A minibinder against the bacterial protein Phosphohistidine

The binder covers a surface where acidic side chains lie beside a patch of hydrophobic and aromatic ones, spread over helices and neighbouring loops of the bacterial target Phosphohistidine. All structures and binding effects described here are predicted by computation, and none is an experimental finding.

Target sequence: MRTLYLVRHAKSSWTDSSLADHERPLNKRGQRDAPAMGQRLAGRKIKIDAIWSSTALRAVQTAELLAPPLKVSRKLIEQHERLYTSSIEDLFSEVTTCSDKIKALLVIGHNPVITDFADLLIDHHHAPEIIQIPTCGIVALEFQCSSWQQIKYNTAHLIFFDYPKKSSP

Starting binder, 84 residues: DDDDDDGAGAAAMRELRRFLEHTVPLLPPDSIVRYFRRMSRRYLEAGEADDGDVARMERYALRYMKKRLSRADYRRVEALLAER

Backbone model:
Amino acid sequence: MRTLYLVRHAKSSWTDSSLADHERPLNKRGQRDAPAMGQRLAGRKIKIDAIWSSTALRAVQTAELLAPPLKVSRKLIEQHERLYTSSIEDLFSEVTTCSDKIKALLVIGHNPVITDFADLLIDHHHAPEIIQIPTCGIVALEFQCSSWQQIKYNTAHLIFFDYPKKSSP
Amino acid sequence: DDDDDDGAGAAAMRELRRFLEHTVPLLPPDSIVRYFRRMSRRYLEAGEADDGDVARMERYALRYMKKRLSRADYRRVEALLAER
Repeated sequence: MRTLYLVRHAKSSWTDSSLADHERPLNKRGQRDAPAMGQRLAGRKIKIDAIWSSTALRAVQTAELLAPPLKVSRKLIEQHERLYTSSIEDLFSEVTTCSDKIKALLVIGHNPVITDFADLLIDHHHAPEIIQIPTCGIVALEFQCSSWQQIKYNTAHLIFFDYPKKSSP
Repeated sequence: DDDDDDGAGAAAMRELRRFLEHTVPLLPPDSIVRYFRRMSRRYLEAGEADDGDVARMERYALRYMKKRLSRADYRRVEALLAER
């Protein structure tokens, strides 16, 4: 069994137009939302074995703020250039390379690709379509497989979908 | 596909080609159509494509998939797209 948590980075700042896109940091709201969502995940008694982040600063900062409430060492945060890309096949290919020692993987990426990837993975016989993951939103997926190389589209069980504005824990 | 006069829809067509080449072979027909519609709506709402662009994308996608999907899967995709 493998568990995948797909996260859209927290809200970023647009105030400094001299920055390249990948250099844009979290804004004040994003700095508040990320640790709050980390606490909500910790309240679910979730164990995370690794955090993979896009190389964009806003995604890295989201990872760094999620990790402490989850008691994940910063050494378990990895930056992956292919998570900064906008292609579904890059996300799929990247996740399949994950070590089988990792049972629960948290991945921080970008819309629209992270939303579309989550939606394509889910077995929709028993789960609704995921239209859009809000900033710092989290989609938790479970695969009945023994290796990350065995994950397939349209097979994941949706465990939960949570996000900052969701009023119920 | 470019004469320089209409870059509109170029990003959408690029995303479509990548999807067709790398992801469609791994998806059932319902998922193919759902993603195509989500992508199309996104570019329409952003003003980065118009209805003509989306129609061209659909024709391109159907021609591509006719050559690559099983007959049954292609017919299912075609039927689902025709619903709207």

In the starting model, the binder's second helix places R18 and H22 against target E89, and T23 and L26 against target Y153. In the following loop, L27 touches target L120 and Y153, and P28 touches target N154. The third helix brings Y35 against target I88, D116 and L120, while its R34, R38 and R42 face the acidic area formed by target D116, D119 and E129. Each candidate is made from the reference, meaning the best design so far, and compared with it. Mutations always refer to the binder.

Here R18Q and R42Q together lower predicted binding sharply. In the reference, R18 lies against target E89, and R42 rests on target P112 while forming a salt bridge with D116. The candidate has no reliable bound pose. Glutamine is polar but neutral, so the loss of positive charge beside these acids is a likely cause, though the two mutations cannot be separated.

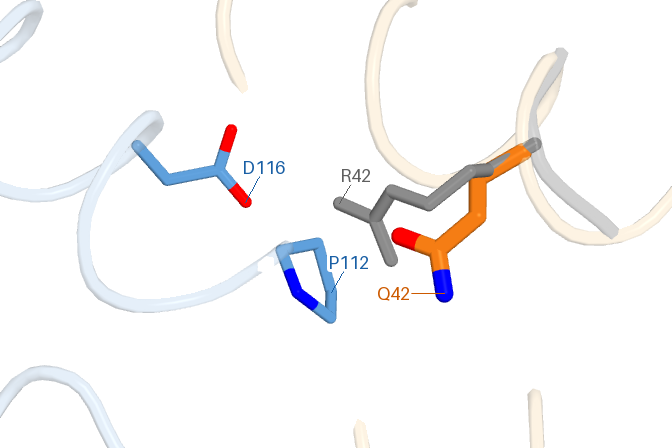
R42Q overlaid on the reference pose near target P112 and D116, with the old side chain gray, the new one orange and target residues blue. Each close-up shows one of several predicted models, with close polar atoms joined by dashes; the description keeps to bonds found in a majority of the models.

The next change is L26D with L27K and Y35L, and the predicted hold on the target is far looser. The two leucines originally cover target Y153, with L27 also reaching L120, and Y35 sits against target I88, D116 and L120. The model cannot place this candidate with confidence. Putting charges on a hydrophobic patch while shrinking a nearby aromatic residue plausibly spoils the packing.

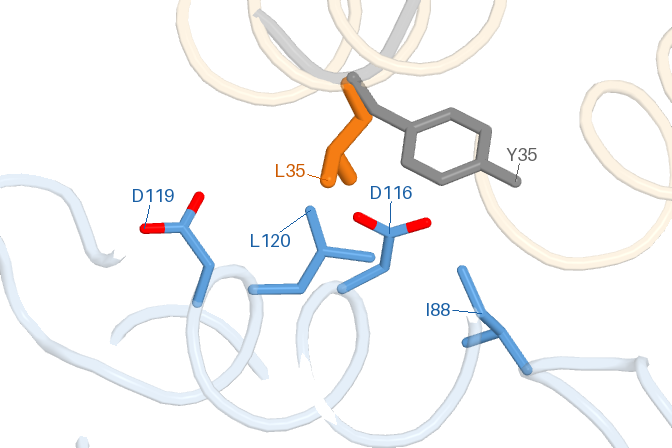
Y35L overlaid on the reference pose, with target I88, D116, D119 and L120.

If we introduce T23I, S40V and E48Q, the model shows looser binding. Isoleucine at 23 in the second helix keeps threonine's contact with target Y153 and adds target I88. Positions 40 and 48 have no lasting contact with the target before or after. The added hydrophobic contact looks helpful, so the contacts do not explain the decline.

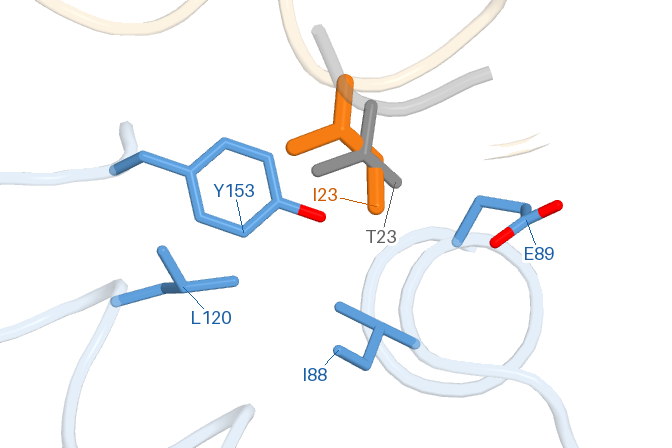
T23I with target I88, E89, L120 and Y153.

Once Y35R and R76E are made, the binder is expected to grip far more loosely than the reference, and its pose becomes uncertain. R76, in the fifth helix, is off the interface. Arginine at 35 might seem suited to target D116, but it replaces a ring that also lies against target I88 and L120, where a charge probably fits poorly. All the mutations so far are discarded.

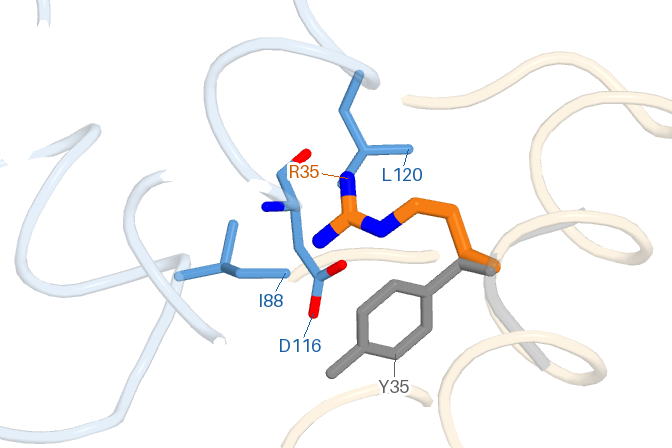
Y35R overlaid on the reference pose, with target I88, D116 and L120.

Here A11P and L27V raise predicted binding, and this candidate becomes the reference. Position 11, in the second helix, stays clear of the target. The shorter valine at 27 keeps target Y153 but gives up L120. Binder Y35 also loses L120, and binder R38 loses its hydrogen bonds to the backbone of target I130 and I131. These losses do not account for a gain, and neither mutation can be credited alone.

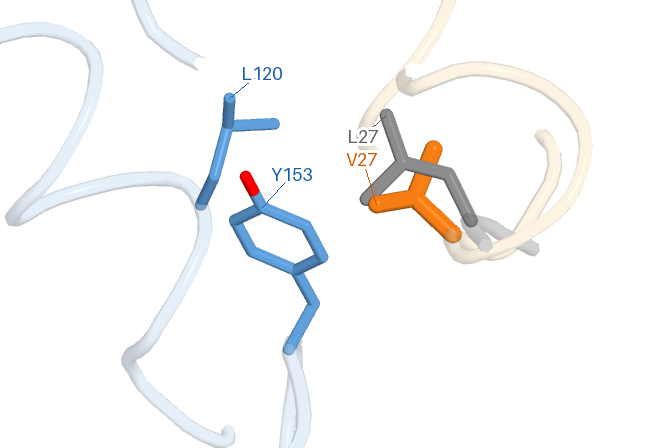
L27V with target L120 and Y153.

With R18H, R34K and R38M, the modelled hold is much looser, and no dependable pose emerges. In the reference, R18 pairs with target E89, R34 pairs with target D119 and hydrogen-bonds to H124, and R38 bridges target D116, D119 and E129. Histidine is mostly neutral, methionine is uncharged, and lysine lacks arginine's broad hydrogen-bonding head, so the set probably weakens this whole network.

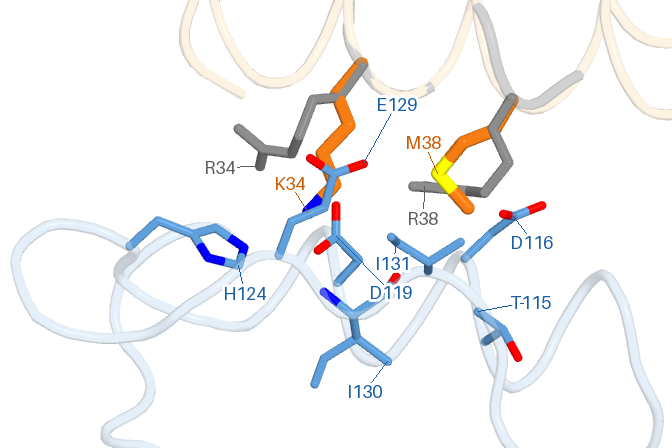
R38M and R34K overlaid on the reference pose, with target residues including D116, D119, H124 and E129.

If we introduce V27L and R34Y, we see far looser predicted binding, with no trustworthy pose. V27L returns the starting leucine to the loop beside target Y153. R34Y removes the arginine that engages target D119, H124 and E129. Tyrosine cannot form its salt bridge to D119, which may matter, although the leucine could share the blame.

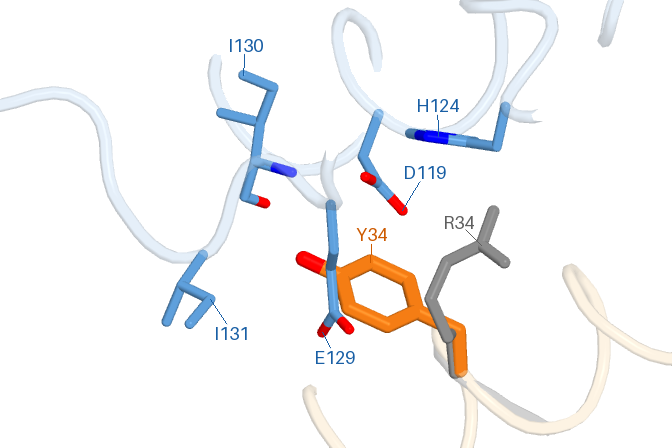
R34Y overlaid on the reference pose, with target residues including D119, H124 and E129.

Once G7A, V24A and D30E are made, the binder is predicted to grip more tightly than the reference, and all three are carried forward. They lie in the first, second and third helices respectively, and none makes a persistent target contact in either form. Each new residue generally favors a helix more than the old one, so a steadier binder fold is a possible explanation.

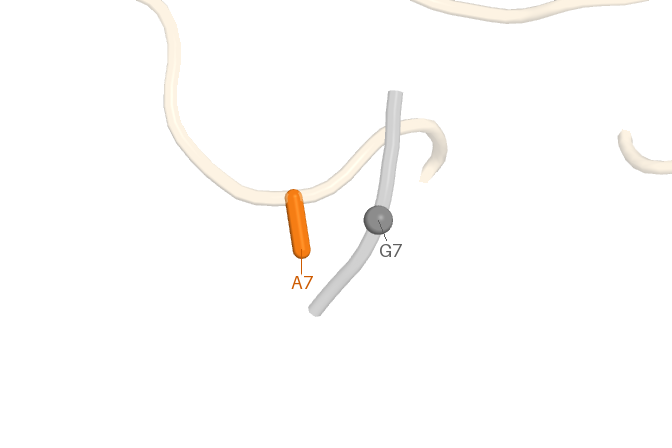
G7A, with no target residue close enough to be drawn.

Here F19R, L26F and R38N cut predicted binding steeply and leave the pose in doubt. In the reference, F19 of the second helix leans on target L120, L26 on target Y153, and R38 pairs with target D116 and D119. The candidate charges one hydrophobic position, enlarges another and leaves a short neutral side chain facing the acids. Any of these could contribute.

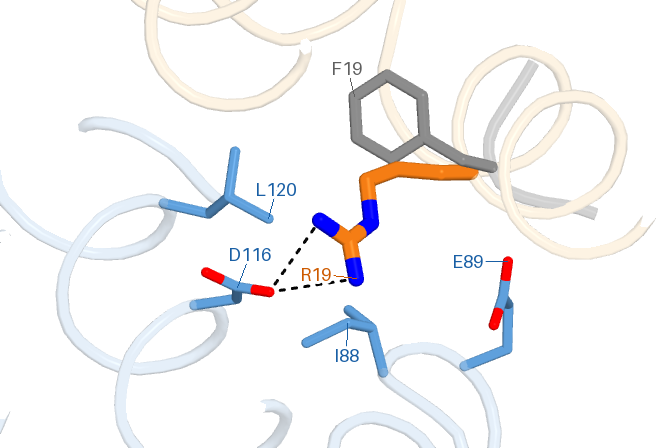
F19R with target I88, E89, D116 and L120.

The change of F19K, R34Y and R38K gives a far looser computed hold, again without a dependable pose. Lysine at 19 replaces the ring that touches target L120, and tyrosine at 34 cannot supply arginine's salt bridges to target D119 and E129. Lysine at 38 keeps a positive charge for target D116 and D119, but with so much else altered its own suitability remains unknown.

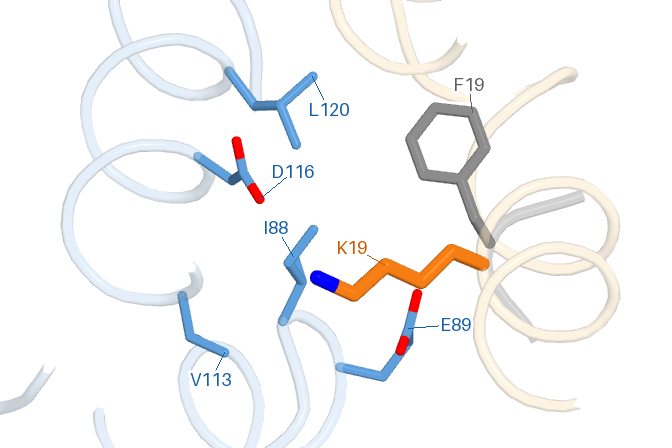
F19K overlaid on the reference pose, with target residues including I88, E89, D116 and L120.

If we introduce V27D and P28R, the prediction is much looser binding with no settled pose. These loop residues rest on target Y153 and N154 respectively in the reference. Aspartate is a poor partner for an aromatic face, and removing proline frees the backbone, so the loop may lose both its packing and its shape.

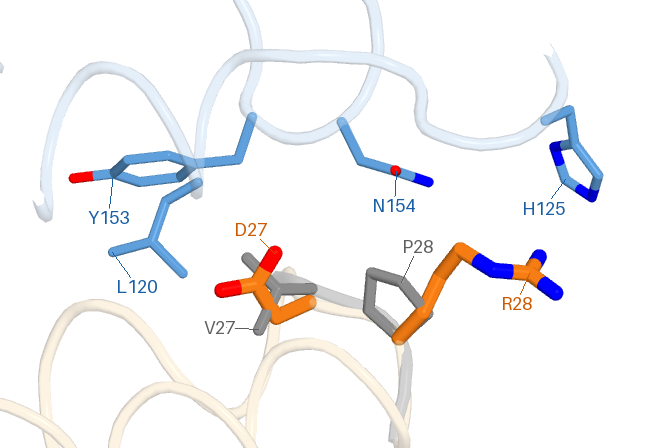
V27D and P28R overlaid on the reference pose, with target L120, H125, Y153 and N154.

Once R18F and R34V are made, the modelled grip is far looser than the reference's, and the binder cannot be placed reliably. R18 had been lying against target S87 and E89, and R34 pairing with target D119 and E129 and hydrogen-bonding to H124. Hydrophobic replacements presumably leave these polar groups without partners.

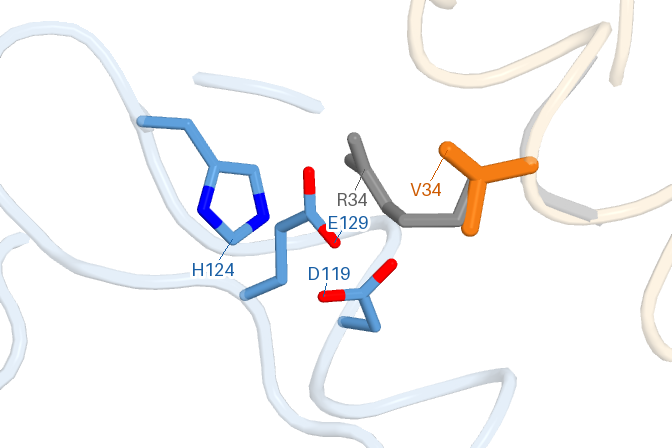
R34V overlaid on the reference pose, with target D119, H124 and E129.

Here S31G alone raises predicted binding and enters the reference. This third-helix position only grazes target L120, whether serine or glycine. The differences appear elsewhere: binder F19 moves from target L120 to I88, and binder R38 gains contact with target I131. Removing the side chain may let the helices settle more comfortably on the surface.

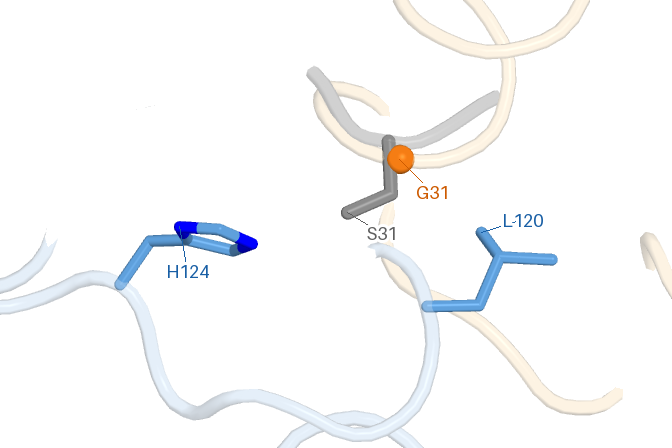
S31G with target L120 and H124.

The next change, L26K with V27L, makes the predicted hold much looser. Lysine at 26 still touches target Y153, and leucine at 27 touches target L120 and Y153, as valine does in the current reference. Binder Y35 regains L120 and binder R38 regains the backbone of target I130 and I131, but R38 loses its salt bridge to D119 and binder F19 leaves I88. That trade, or a charge beside the Y153 ring, may be the cost.

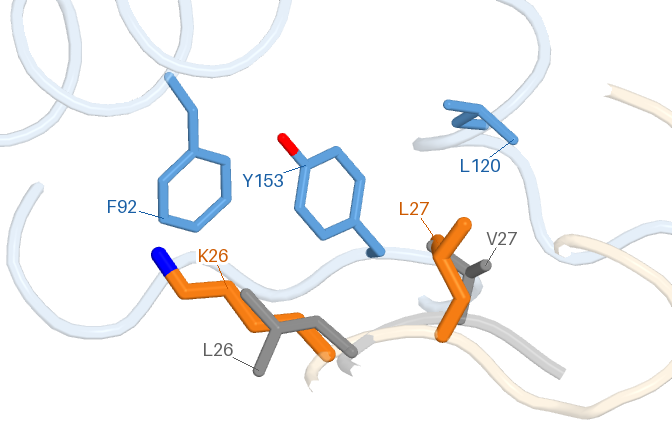
V27L and L26K with target F92, L120 and Y153.

If we introduce R18V, R34A and R38I, the expected binding is far looser and the pose is unresolved. The arginines being replaced form salt bridges with target E89, D116, D119 and E129. Shorter nonpolar side chains offer neither the charge nor the reach, which probably explains the result.

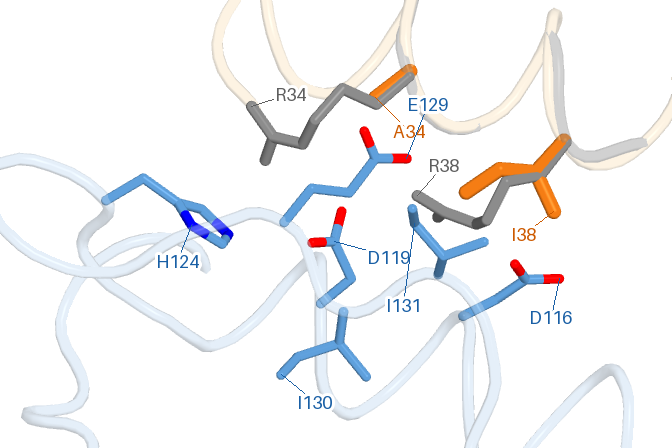
R38I and R34A overlaid on the reference pose, with target residues including D116, D119, H124 and E129.

Once Y35L is made by itself, the binder is predicted to grip more loosely than the reference. Leucine keeps tyrosine's contacts with target I88 and D116 and adds L120, and binder R38 gains a hydrogen bond to the backbone of target I130. However, binder F19 loses target I88 and binder R34 no longer packs against target H124. The broad ring may help to hold its neighbours in place.

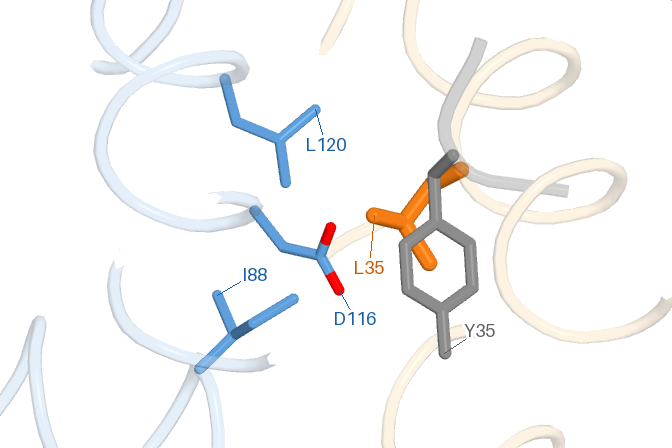
Y35L with target I88, D116 and L120.

Here R38Q alone lowers predicted binding. Arginine forms salt bridges with target D116, D119 and E129 and lies against I131, whereas glutamine merely brushes I131. The binder shifts, and its F19 and R34 lose their packing against target I88 and H124 respectively. This suggests that the long, charged side chain anchors the third helix. The reference stays unchanged.

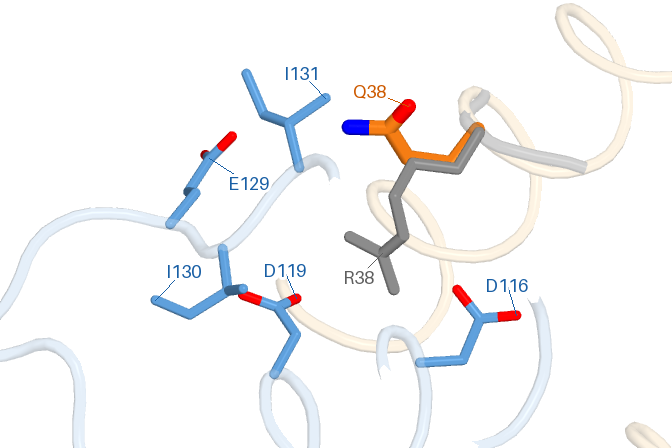
R38Q with target D116, D119, E129, I130 and I131.

The best design overall carries G7A, A11P, V24A, L27V, D30E and S31G. It is predicted to bind far better than the start, and its interface is modelled with confidence.

Final sequence: DDDDDDAAGAPAMRELRRFLEHTAPLVPPEGIVRYFRRMSRRYLEAGEADDGDVARMERYALRYMKKRLSRADYRRVEALLAER

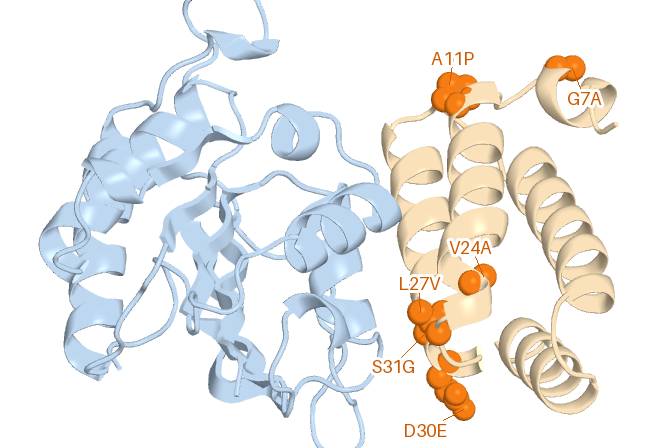
The whole final complex, with the target pale blue, the binder pale orange and side chains that differ from the start as orange spheres.

The predictions favor a binder that meets this target's acids with arginines. The clearest case is binder R38, facing target D116, D119 and E129. Binder R34 at target D119 and H124, R18 at target E89 and R42 at target D116 also look worth keeping, although they are only ever changed alongside other residues. Binder E15 remains close to the like charge of target D116, and no candidate tests it.

For the hydrophobic patch, the predictions favor F19 and Y35 against target I88, with tyrosine preferred to leucine at 35. They also favor modest uncharged side chains around target L120, Y153 and N154, supplied by binder T23, L26, V27 and P28, and glycine over serine at 31. They argue against stripping the interface arginines or putting charges at binder positions 19, 26, 27 and 35, though the evidence on added charges comes from combined mutations. Extra contacts alone are a poor guide, since the predicted gains come with changes at the edge of the interface or away from it, mostly to smaller side chains.